Nanobody variants against a RelE/StbE family toxin

The target is a bacterial mRNA interferase toxin of the RelE/StbE family, from a type II toxin-antitoxin system.

Target sequence: MYKVVTSSRFKKDYKLCQKRRLPIEQLDQVIVRLARGENLEEKFKNHTLTGKYKGYEECHIQPDCLFVYEYRKDELFLYRTGTHSDLFN

Starting nanobody, numbered sequentially along the chain: EVQLVESGGRLVRTGGSLRLSCAASGRTFIIKAVGWFRQAPGKEREVVAAIILKDNFPWHADFVKGRFTISRDNAKNTVYLQMNSLKPEDTAVYYCAASKTILIAEDYMDYWGQGTQVTVSS

Predicted structure:
């Protein structure tokens, strides 16, 4: 089981998702599963990022609702969430 | 509105046990997570344990590993911290805090209790 830790950007991302009525419940479920060390279903298309986000994992909560995170020693680090435009310009 | 009331803090001997309670009242259905925090004199407040209510998913800090256990009683809207094998370094004010999100860090907490003093003597 992992301690959930967030970036300061993630806090703003999360609140924006709430205002835009993006699928917060699905995001919460994914975070809890990852904090338990569980594998995600194939529909989430989880994969390791390259380039400027190299080392982070990306998960598709929905086709245009992305979630970027990283496992650390005893932590699940939540980096970003939002649309593709929010995260990649 | 949500109110949190801690209870159970007192003086105990090294090696002793203590159970803290955090009773929630008001619009408790909006709360997604509860955490226990502590602050010793001259130190920053730190998270001790947390629980995500919907999934009954507990987490414990490494420094309390195997000694403290967070739990909840759904029927009473109460979250507990069972503290075993207490050490002098566990002396602190213990706070219950609740969040409308599943995020557990001090700046994500929406509601705080008043704190309860735990003192562990030699």
């Amino acid at each position: 089981m992992y301690k959930v830790v967030t970036s300061s950007r993630f806090k703003k991302d999360y609140k924006l998702c709430q205002k835009r009525r993006l699928p917060i419940e699905q995001l919460d479920q994914v975070i809890v599963r990852l904090a338990r060390g569980e594998n995600l279903e194939e529909k989430f298309k989880n994969h390791t990022l390259t380039g400027k986000y190299k080392g982070y994992e990306e998960c598709h909560i929905q086709p245009d609702c992305l979630f970027v995170y990283e496992y650390r020693k005893d932590e699940l680090f939540l980096y970003r969430t939002g649309t593709h435009s929010d995260l990649f310009n | 509105e949500v109110q949190l009331v801690e209870s159970g803090g007192r003086l105990v001997r090294t090696g002793g046990s203590l159970r803290l309670s955090c009773a929630a009242s008001g619009r408790t259905f909006i709360i997604k997570a509860v955490g226990w925090f502590r602050q010793a004199p001259g130190k920053e407040r730190e998270v001790v344990a947390a629980i995500i209510l919907k999934d009954n998913f507990p987490w414990h800090a490494d420094f309390v590993k195997g000694r403290f256990t967070i739990s909840r009683d759904n029927a009473k809207n109460t979250v507990y911290l069972q503290m075993n094998s207490l050490k002098p370094e566990d002396t602190a004010v213990y706070y219950c805090a609740a969040s409308k999100t599943i995020l557990i860090a001090e700046d994500y907490m929406d509601y705080w209790g008043q704190g309860t003093q735990v003192t562990v003597s030699s």

Every structure and every effect on binding described here is computed, not measured.

Round 1. Binder Ile102 in CDR3, which rests against target Asp28 and Ile31, is mutated to Trp. The variant behaves in the prediction as a poorer binder than its parent, the starting nanobody, and is dropped. It has no reliably modelled position on the target. The indole may be too bulky to fit beside this target helix.

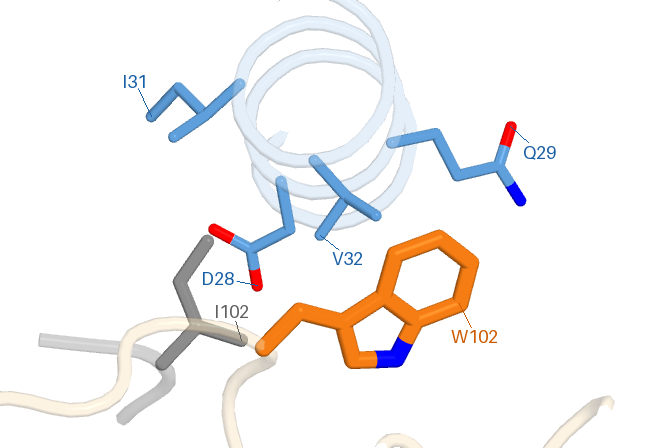
Binder Ile102 to Trp, with the old side chain gray, the new one orange, and target Asp28, Gln29, Ile31 and Val32 blue. Only one of the repeated predictions is pictured each time, with dashes for its possible hydrogen bonds; only those that persist from model to model count as bonds in the text.

Round 2. Thr101 to Ser alters a CDR3 residue that lies against target Tyr14. According to the prediction, the mutation makes the binder worse at holding the target, so the parent stays. The resulting complex is too uncertain to assign contacts. Serine keeps the hydroxyl but lacks the methyl group, which may support packing against the aromatic ring or steady the loop.

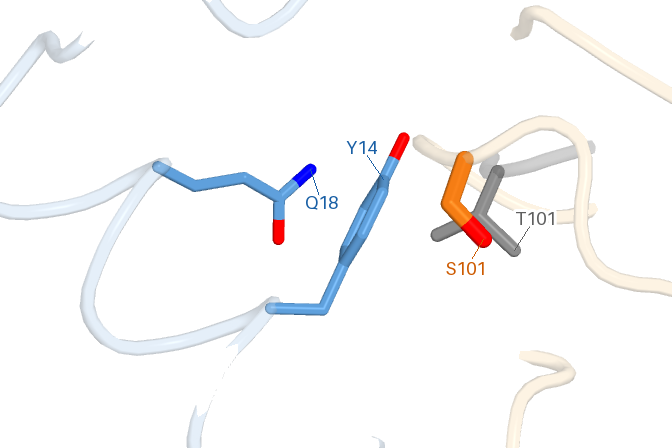
Binder Thr101 to Ser, with target Tyr14 and Gln18.

Round 3. Binder Ile102, in contact with target Asp28 and Ile31, becomes Asn. Predicted affinity turns out lower, and isoleucine is retained. No dependable binding geometry emerges. Asparagine is close to isoleucine in size, so bulk alone is unlikely to be the issue at this position; a polar amide probably makes a poor partner for target Ile31.

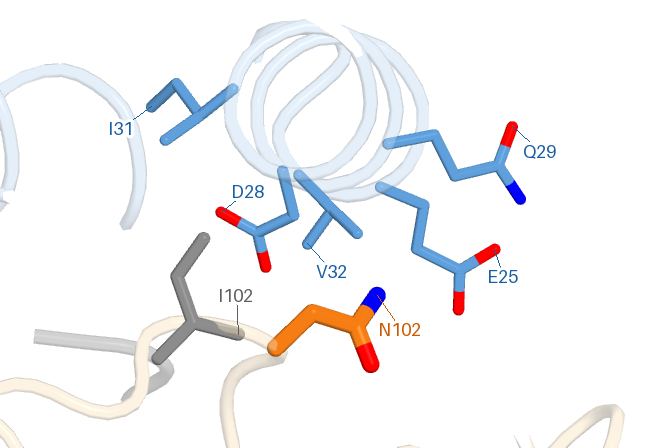
Binder Ile102 to Asn, with target Glu25, Asp28, Gln29, Ile31 and Val32.

Round 4. Binder Ala105 in CDR3 has no consistent contact with the target. Following Ala105 to Glu, the target is expected to be bound far better than by the parent. Glu105 lies against target Val5 and hydrogen bonds to both the backbone and side chain of target Thr6, while binder Leu103 loses contact with target Phe10. The new polar attachment to the target strand probably outweighs that loss. This variant becomes the parent.

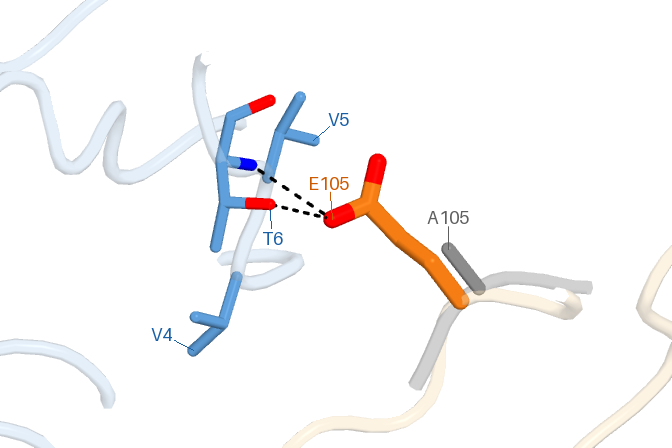
Binder Ala105 to Glu, with target Val4, Val5 and Thr6.

Round 5. Under evaluation is Asp55 to Gln in CDR2, where the aspartate touches target Val32 and hydrogen bonds through its backbone to target Arg36. This binder is predicted to bind about as strongly as the parent, which is kept. Gln55 preserves both interactions, and binder Leu103 regains contact with target Phe10. A backbone bond needs no particular side chain, which may explain why the charge is dispensable.

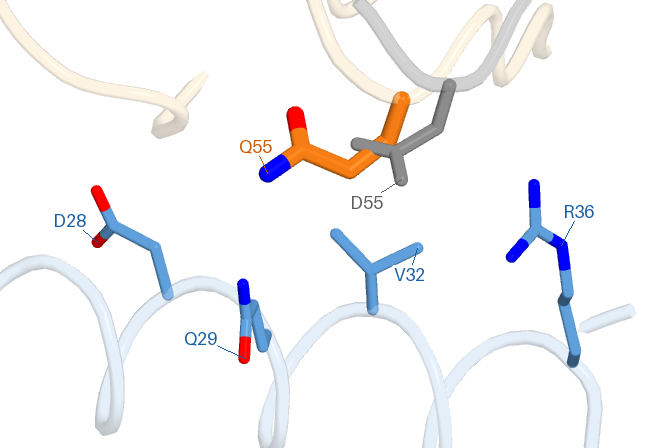
Binder Asp55 to Gln, with target Asp28, Gln29, Val32 and Arg36.

Round 6. Glu105 to Leu replaces the binder residue that contacts target Val5 and hydrogen bonds to target Thr6. With this mutation, binding is expected to decrease sharply relative to the parent, so Glu105 stays. The variant cannot be placed on the target with confidence. Neither leucine nor alanine has a side chain that can hydrogen bond, suggesting that glutamate contributes through its polar end more than by filling space.

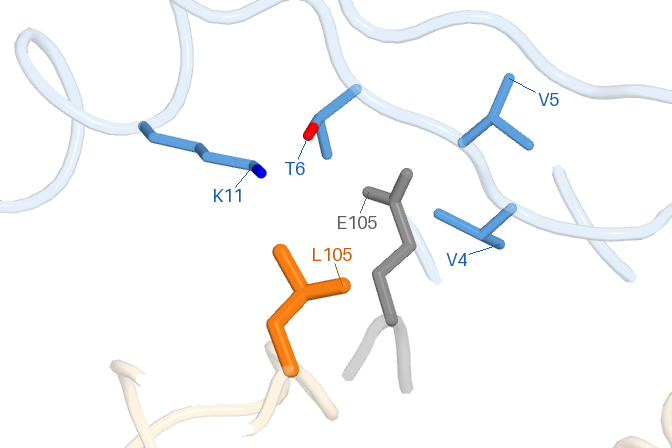
Binder Glu105 to Leu, with target Val4, Val5, Thr6 and Lys11.

Round 7. Binder Leu103 in CDR3, which touches target Thr6 and Tyr14, is mutated to Phe. The variant behaves as an improved binder in the prediction and becomes the parent. Phe103 keeps those contacts and also reaches target Val4, Phe10, Ile31 and Leu78. The larger, flat ring appears to fill a mostly hydrophobic pocket between the target's strands and helices more completely than leucine does.

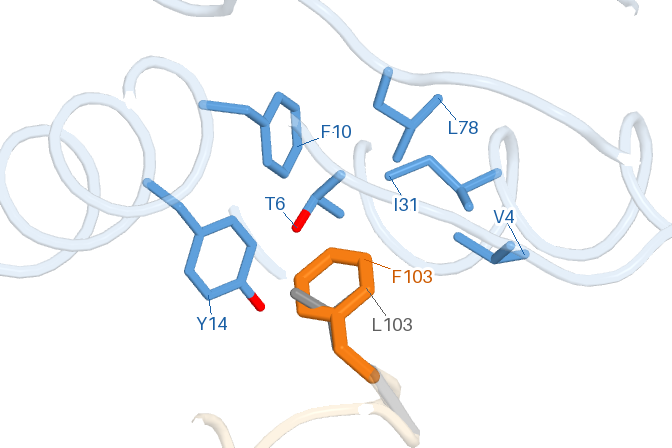
Binder Leu103 to Phe, with target Val4, Thr6, Phe10, Tyr14, Ile31 and Leu78.

Round 8. Ile52 to Val shortens a CDR2 side chain that only grazes target Val32 in the parent. According to the prediction, this leaves the binder about as good at holding the target, and the mutation is not carried forward. Val52 makes the same glancing contact, so the removed carbon probably contributes little.

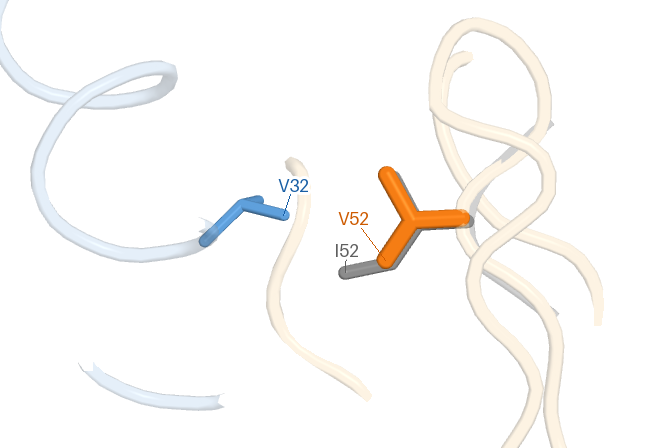
Binder Ile52 to Val, with target Val32.

Round 9. Binder Ile104 in CDR3, which just brushes target Lys3, becomes Tyr. Computed affinity turns out higher, making this variant the parent. Tyr104 lies against target Lys3 and Val4 and hydrogen bonds to the backbone of that valine, while binder Ile52 settles against target Val32. The gain plausibly comes from a closer fit along the strand that binder Glu105 already holds.

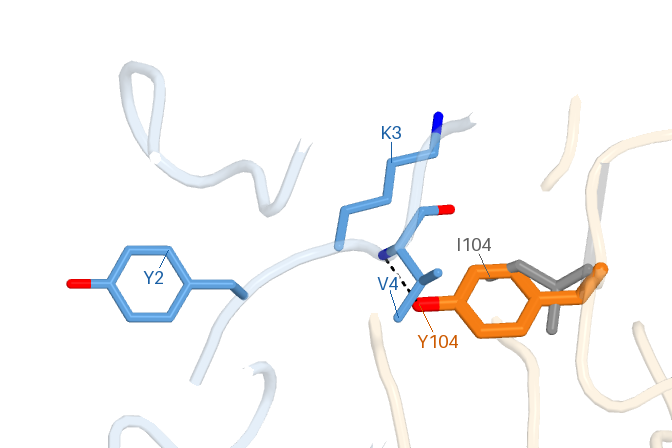
Binder Ile104 to Tyr, with target Tyr2, Lys3 and Val4.

Round 10. Binder Phe103 sits among target Val4, Thr6, Phe10, Tyr14, Ile31 and Leu78. Following Phe103 to Gly, the target is predicted to be bound worse than by the parent, which stays. Gly103 keeps only a faint contact with target Thr6, and the emptied pocket is the likely cost. CDR2 contacts also shift: binder Ile52 trades target Val32 for Val4, binder Lys54 meets target Asp28 and Gln29, and binder Asp55 lets go of target Val32 and Arg36.

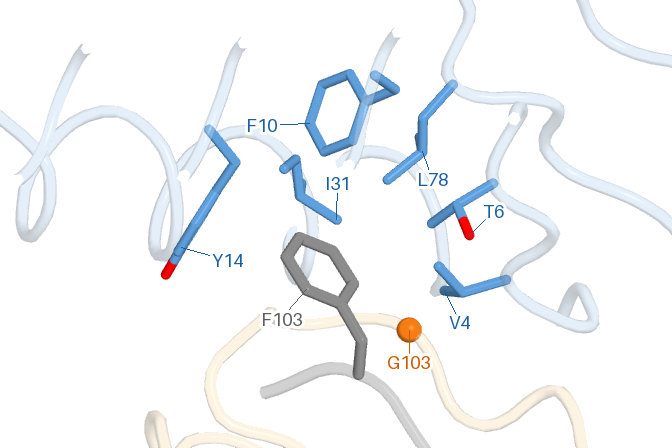
Binder Phe103 to Gly, with target Val4, Thr6, Phe10, Tyr14, Ile31 and Leu78.

Round 11. This round evaluates Phe57 to Gln in CDR2, where the ring contacts target Met1, Val32, Ala35 and Arg36. The binder is modelled as binding about as strongly as the parent, and Phe57 is kept. Gln57 still touches target Met1 and Arg36, and hydrogen bonds to that arginine and to the backbone of target Val32. Binder Asp55 loses its backbone bond to the same arginine. The new polar contacts may roughly repay what is lost.

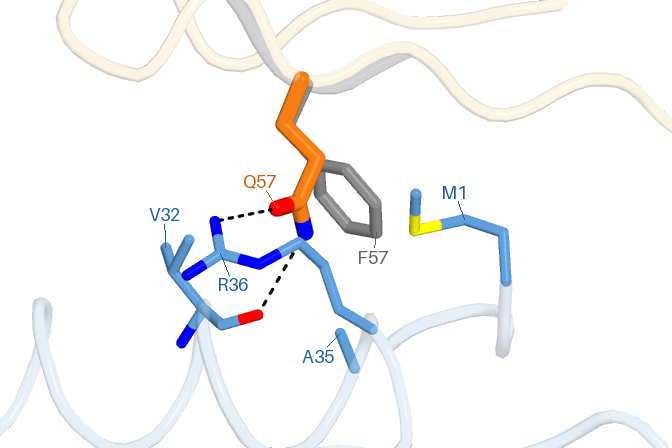
Binder Phe57 to Gln, with target Met1, Val32, Ala35 and Arg36.

Round 12. Trp59 to Met changes a CDR2 residue resting against target Lys3. Binding is expected to stay about level with the parent, which is retained. Met59 keeps the contact, suggesting that a flexible nonpolar chain can stand in for the indole. Binder Asp62 in the framework gains a salt bridge to target Lys3, perhaps offset as binder Tyr104 loses contact with that lysine and binder Glu105 with target Val5.

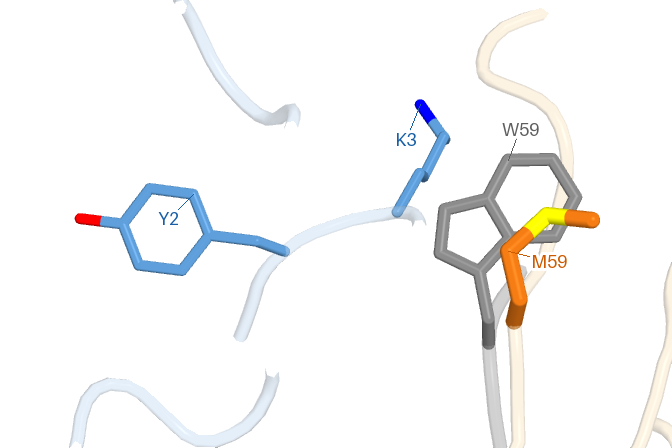
Binder Trp59 to Met, with target Tyr2 and Lys3.

Round 13. Binder Asp107 in CDR3, which forms a salt bridge with target Lys11, is mutated to Thr. In the prediction the variant behaves much like the parent, and it is not adopted. Thr107 hydrogen bonds to the same lysine through its backbone. That bond may compensate, or the charge pair may be worth little, as is common where water competes for the charges.

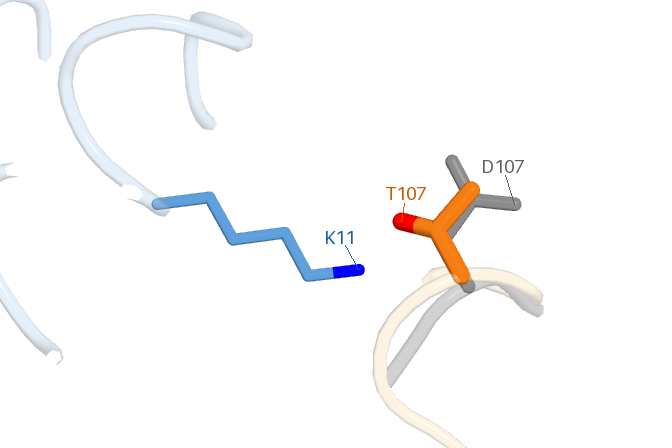
Binder Asp107 to Thr, with target Lys11.

Round 14. Tyr108 to Trp enlarges a CDR3 residue that touches target Thr6 and Lys11 and hydrogen bonds to the threonine. According to the prediction, the binder is not appreciably better or worse at holding the target, so Tyr108 stays. Trp108 keeps these interactions and also reaches target Tyr14. Either aromatic side chain seems adequate, and the added contact brings no evident benefit.

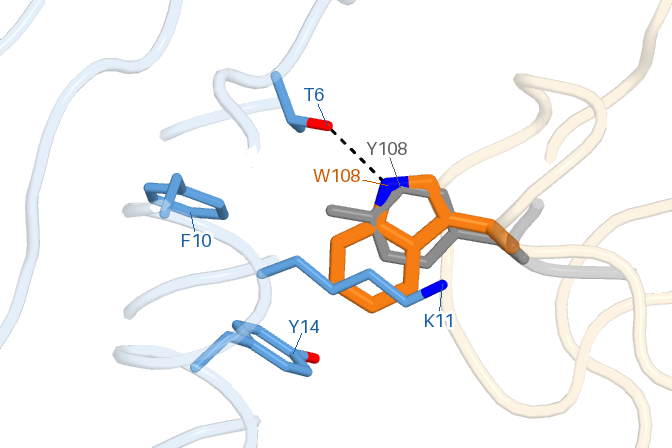
Binder Tyr108 to Trp, with target Thr6, Phe10, Lys11 and Tyr14.

Round 15. Binder Asp55, with its contact to target Val32 and its backbone bond to target Arg36, becomes Phe. Predicted affinity turns out essentially unchanged, and the parent stands. Phe55 retains both interactions and spreads onto target Asp28 and Gln29. These polar helix residues probably offer a hydrophobic ring little reward for covering them.

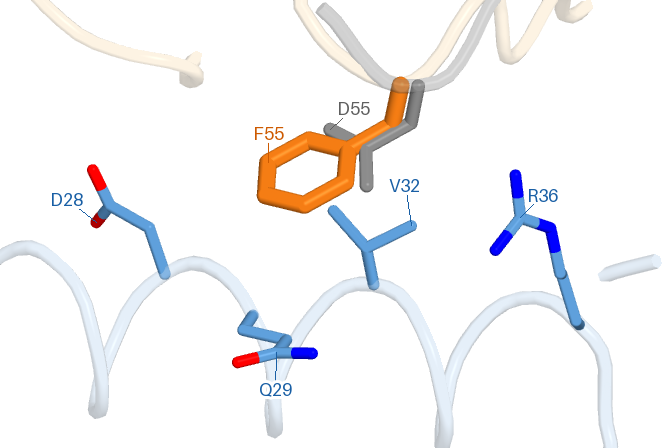
Binder Asp55 to Phe, with target Asp28, Gln29, Val32 and Arg36.

Round 16. Binder Ile102 lies against target Asp28 and Ile31. Following Ile102 to His, the target is expected to be bound far worse than by the parent, and the mutation is dropped. The modelled placement is too doubtful to interpret. Taken with tryptophan and asparagine, histidine suggests that this site needs a branched aliphatic shape that neither these rings nor an amide can supply.

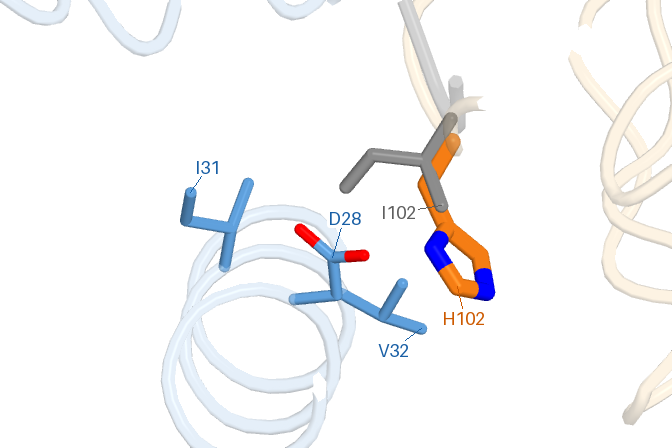
Binder Ile102 to His, with target Asp28, Ile31 and Val32.

Round 17. Under evaluation is Asp55 to Glu, lengthening the binder residue that touches target Val32 and bonds through its backbone to target Arg36. This binder is computed to bind about as strongly as the parent, which is kept. Glu55 makes the same contacts. As with glutamine and phenylalanine, the interactions here seem largely indifferent to the side chain.

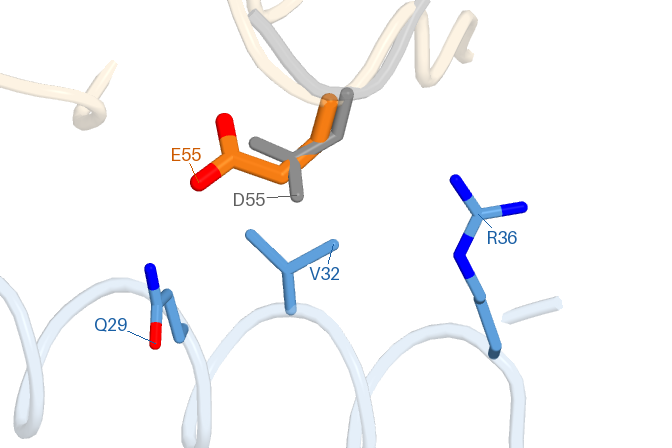
Binder Asp55 to Glu, with target Gln29, Val32 and Arg36.

Round 18. Phe103 to Trp enlarges the binder ring surrounded by target Val4, Thr6, Phe10, Tyr14, Ile31 and Leu78. Binding is expected to decrease greatly relative to the parent, so Phe103 stays. Trp103 touches the same residues, but binder Tyr104 no longer lies against target Lys3 and Val4. Binder Glu105 gains a salt bridge to target Lys11, and binder Asp62 is no longer near the like charge of target Asp74, both seemingly favorable. The indole may crowd the pocket and displace its neighbor, though the contacts do not explain so large a loss.

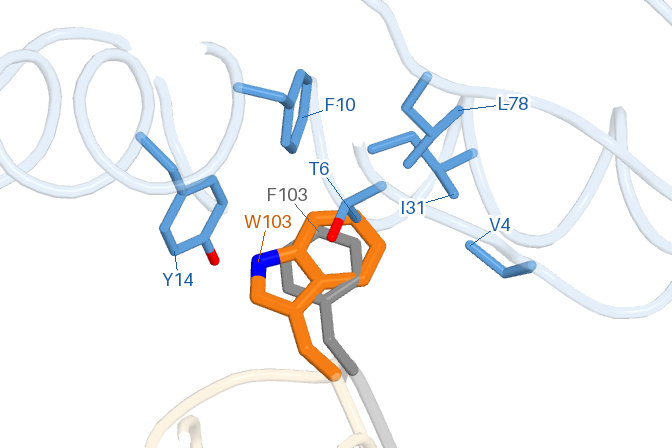
Binder Phe103 to Trp, with target Val4, Thr6, Phe10, Tyr14, Ile31 and Leu78.

Round 19. Binder Tyr104, which contacts target Lys3 and Val4 and hydrogen bonds to the valine's backbone, is mutated to Lys. The variant behaves as a weaker binder in the prediction and is dropped. Lys104 keeps the hydrogen bond and the target Lys3 contact but loses the packing against target Val4. Binder Ile52 and Glu105 lose contact with target Val32 and Val5 respectively, and binder Asp62 leaves the vicinity of target Asp74. Looser packing and a positive charge beside target Lys3 are plausible causes.

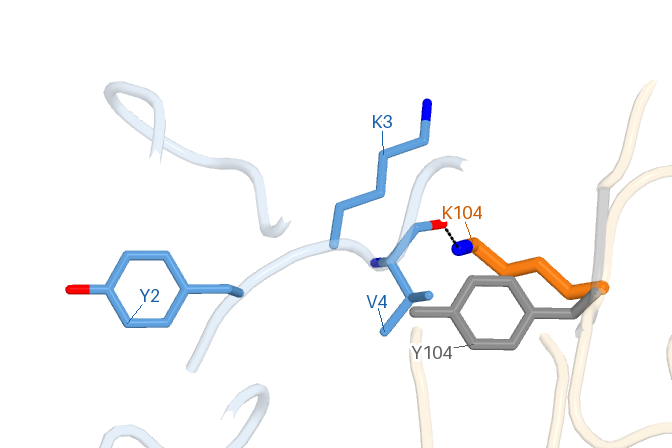
Binder Tyr104 to Lys, with target Tyr2, Lys3 and Val4.

The best design overall is the round 9 variant, carrying Leu103 to Phe, Ile104 to Tyr and Ala105 to Glu. It is predicted to bind far better than the starting nanobody, and its interface is modelled with confidence.

Final sequence: EVQLVESGGRLVRTGGSLRLSCAASGRTFIIKAVGWFRQAPGKEREVVAAIILKDNFPWHADFVKGRFTISRDNAKNTVYLQMNSLKPEDTAVYYCAASKTIFYEEDYMDYWGQGTQVTVSS

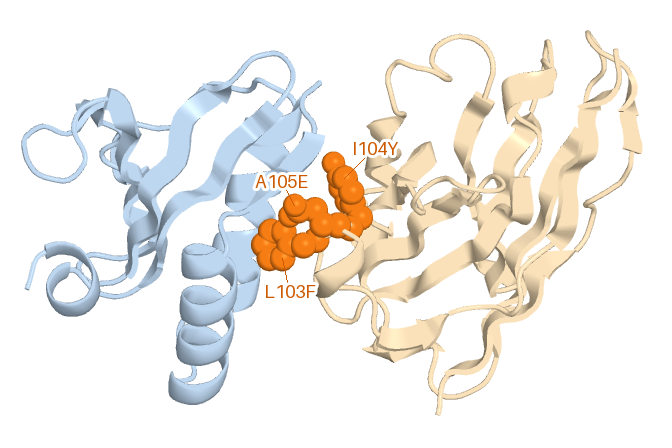
The whole final complex, with the target pale blue, the binder pale orange, and side chains that differ from the start as orange spheres.

The predictions favor an interface carried by binder positions 101 to 105 in CDR3. They prefer threonine at 101 against target Tyr14, isoleucine at 102 against target Asp28 and Ile31, and phenylalanine at 103 in the hydrophobic pocket. Along the target strand from Lys3 to Thr6, they favor tyrosine at binder position 104, combining packing with a hydrogen bond, and glutamate at 105 as a polar partner for target Thr6.

Binder positions 52, 55, 57, 59, 107 and 108 tolerate the substitutions tried without a clear predicted gain, even where contacts are added. The changes to avoid, according to the predictions, are trimming binder position 101 to serine, putting an aromatic or polar residue at 102, emptying the pocket at 103 or enlarging that residue to tryptophan, placing lysine at 104, and leaving a nonpolar side chain at 105.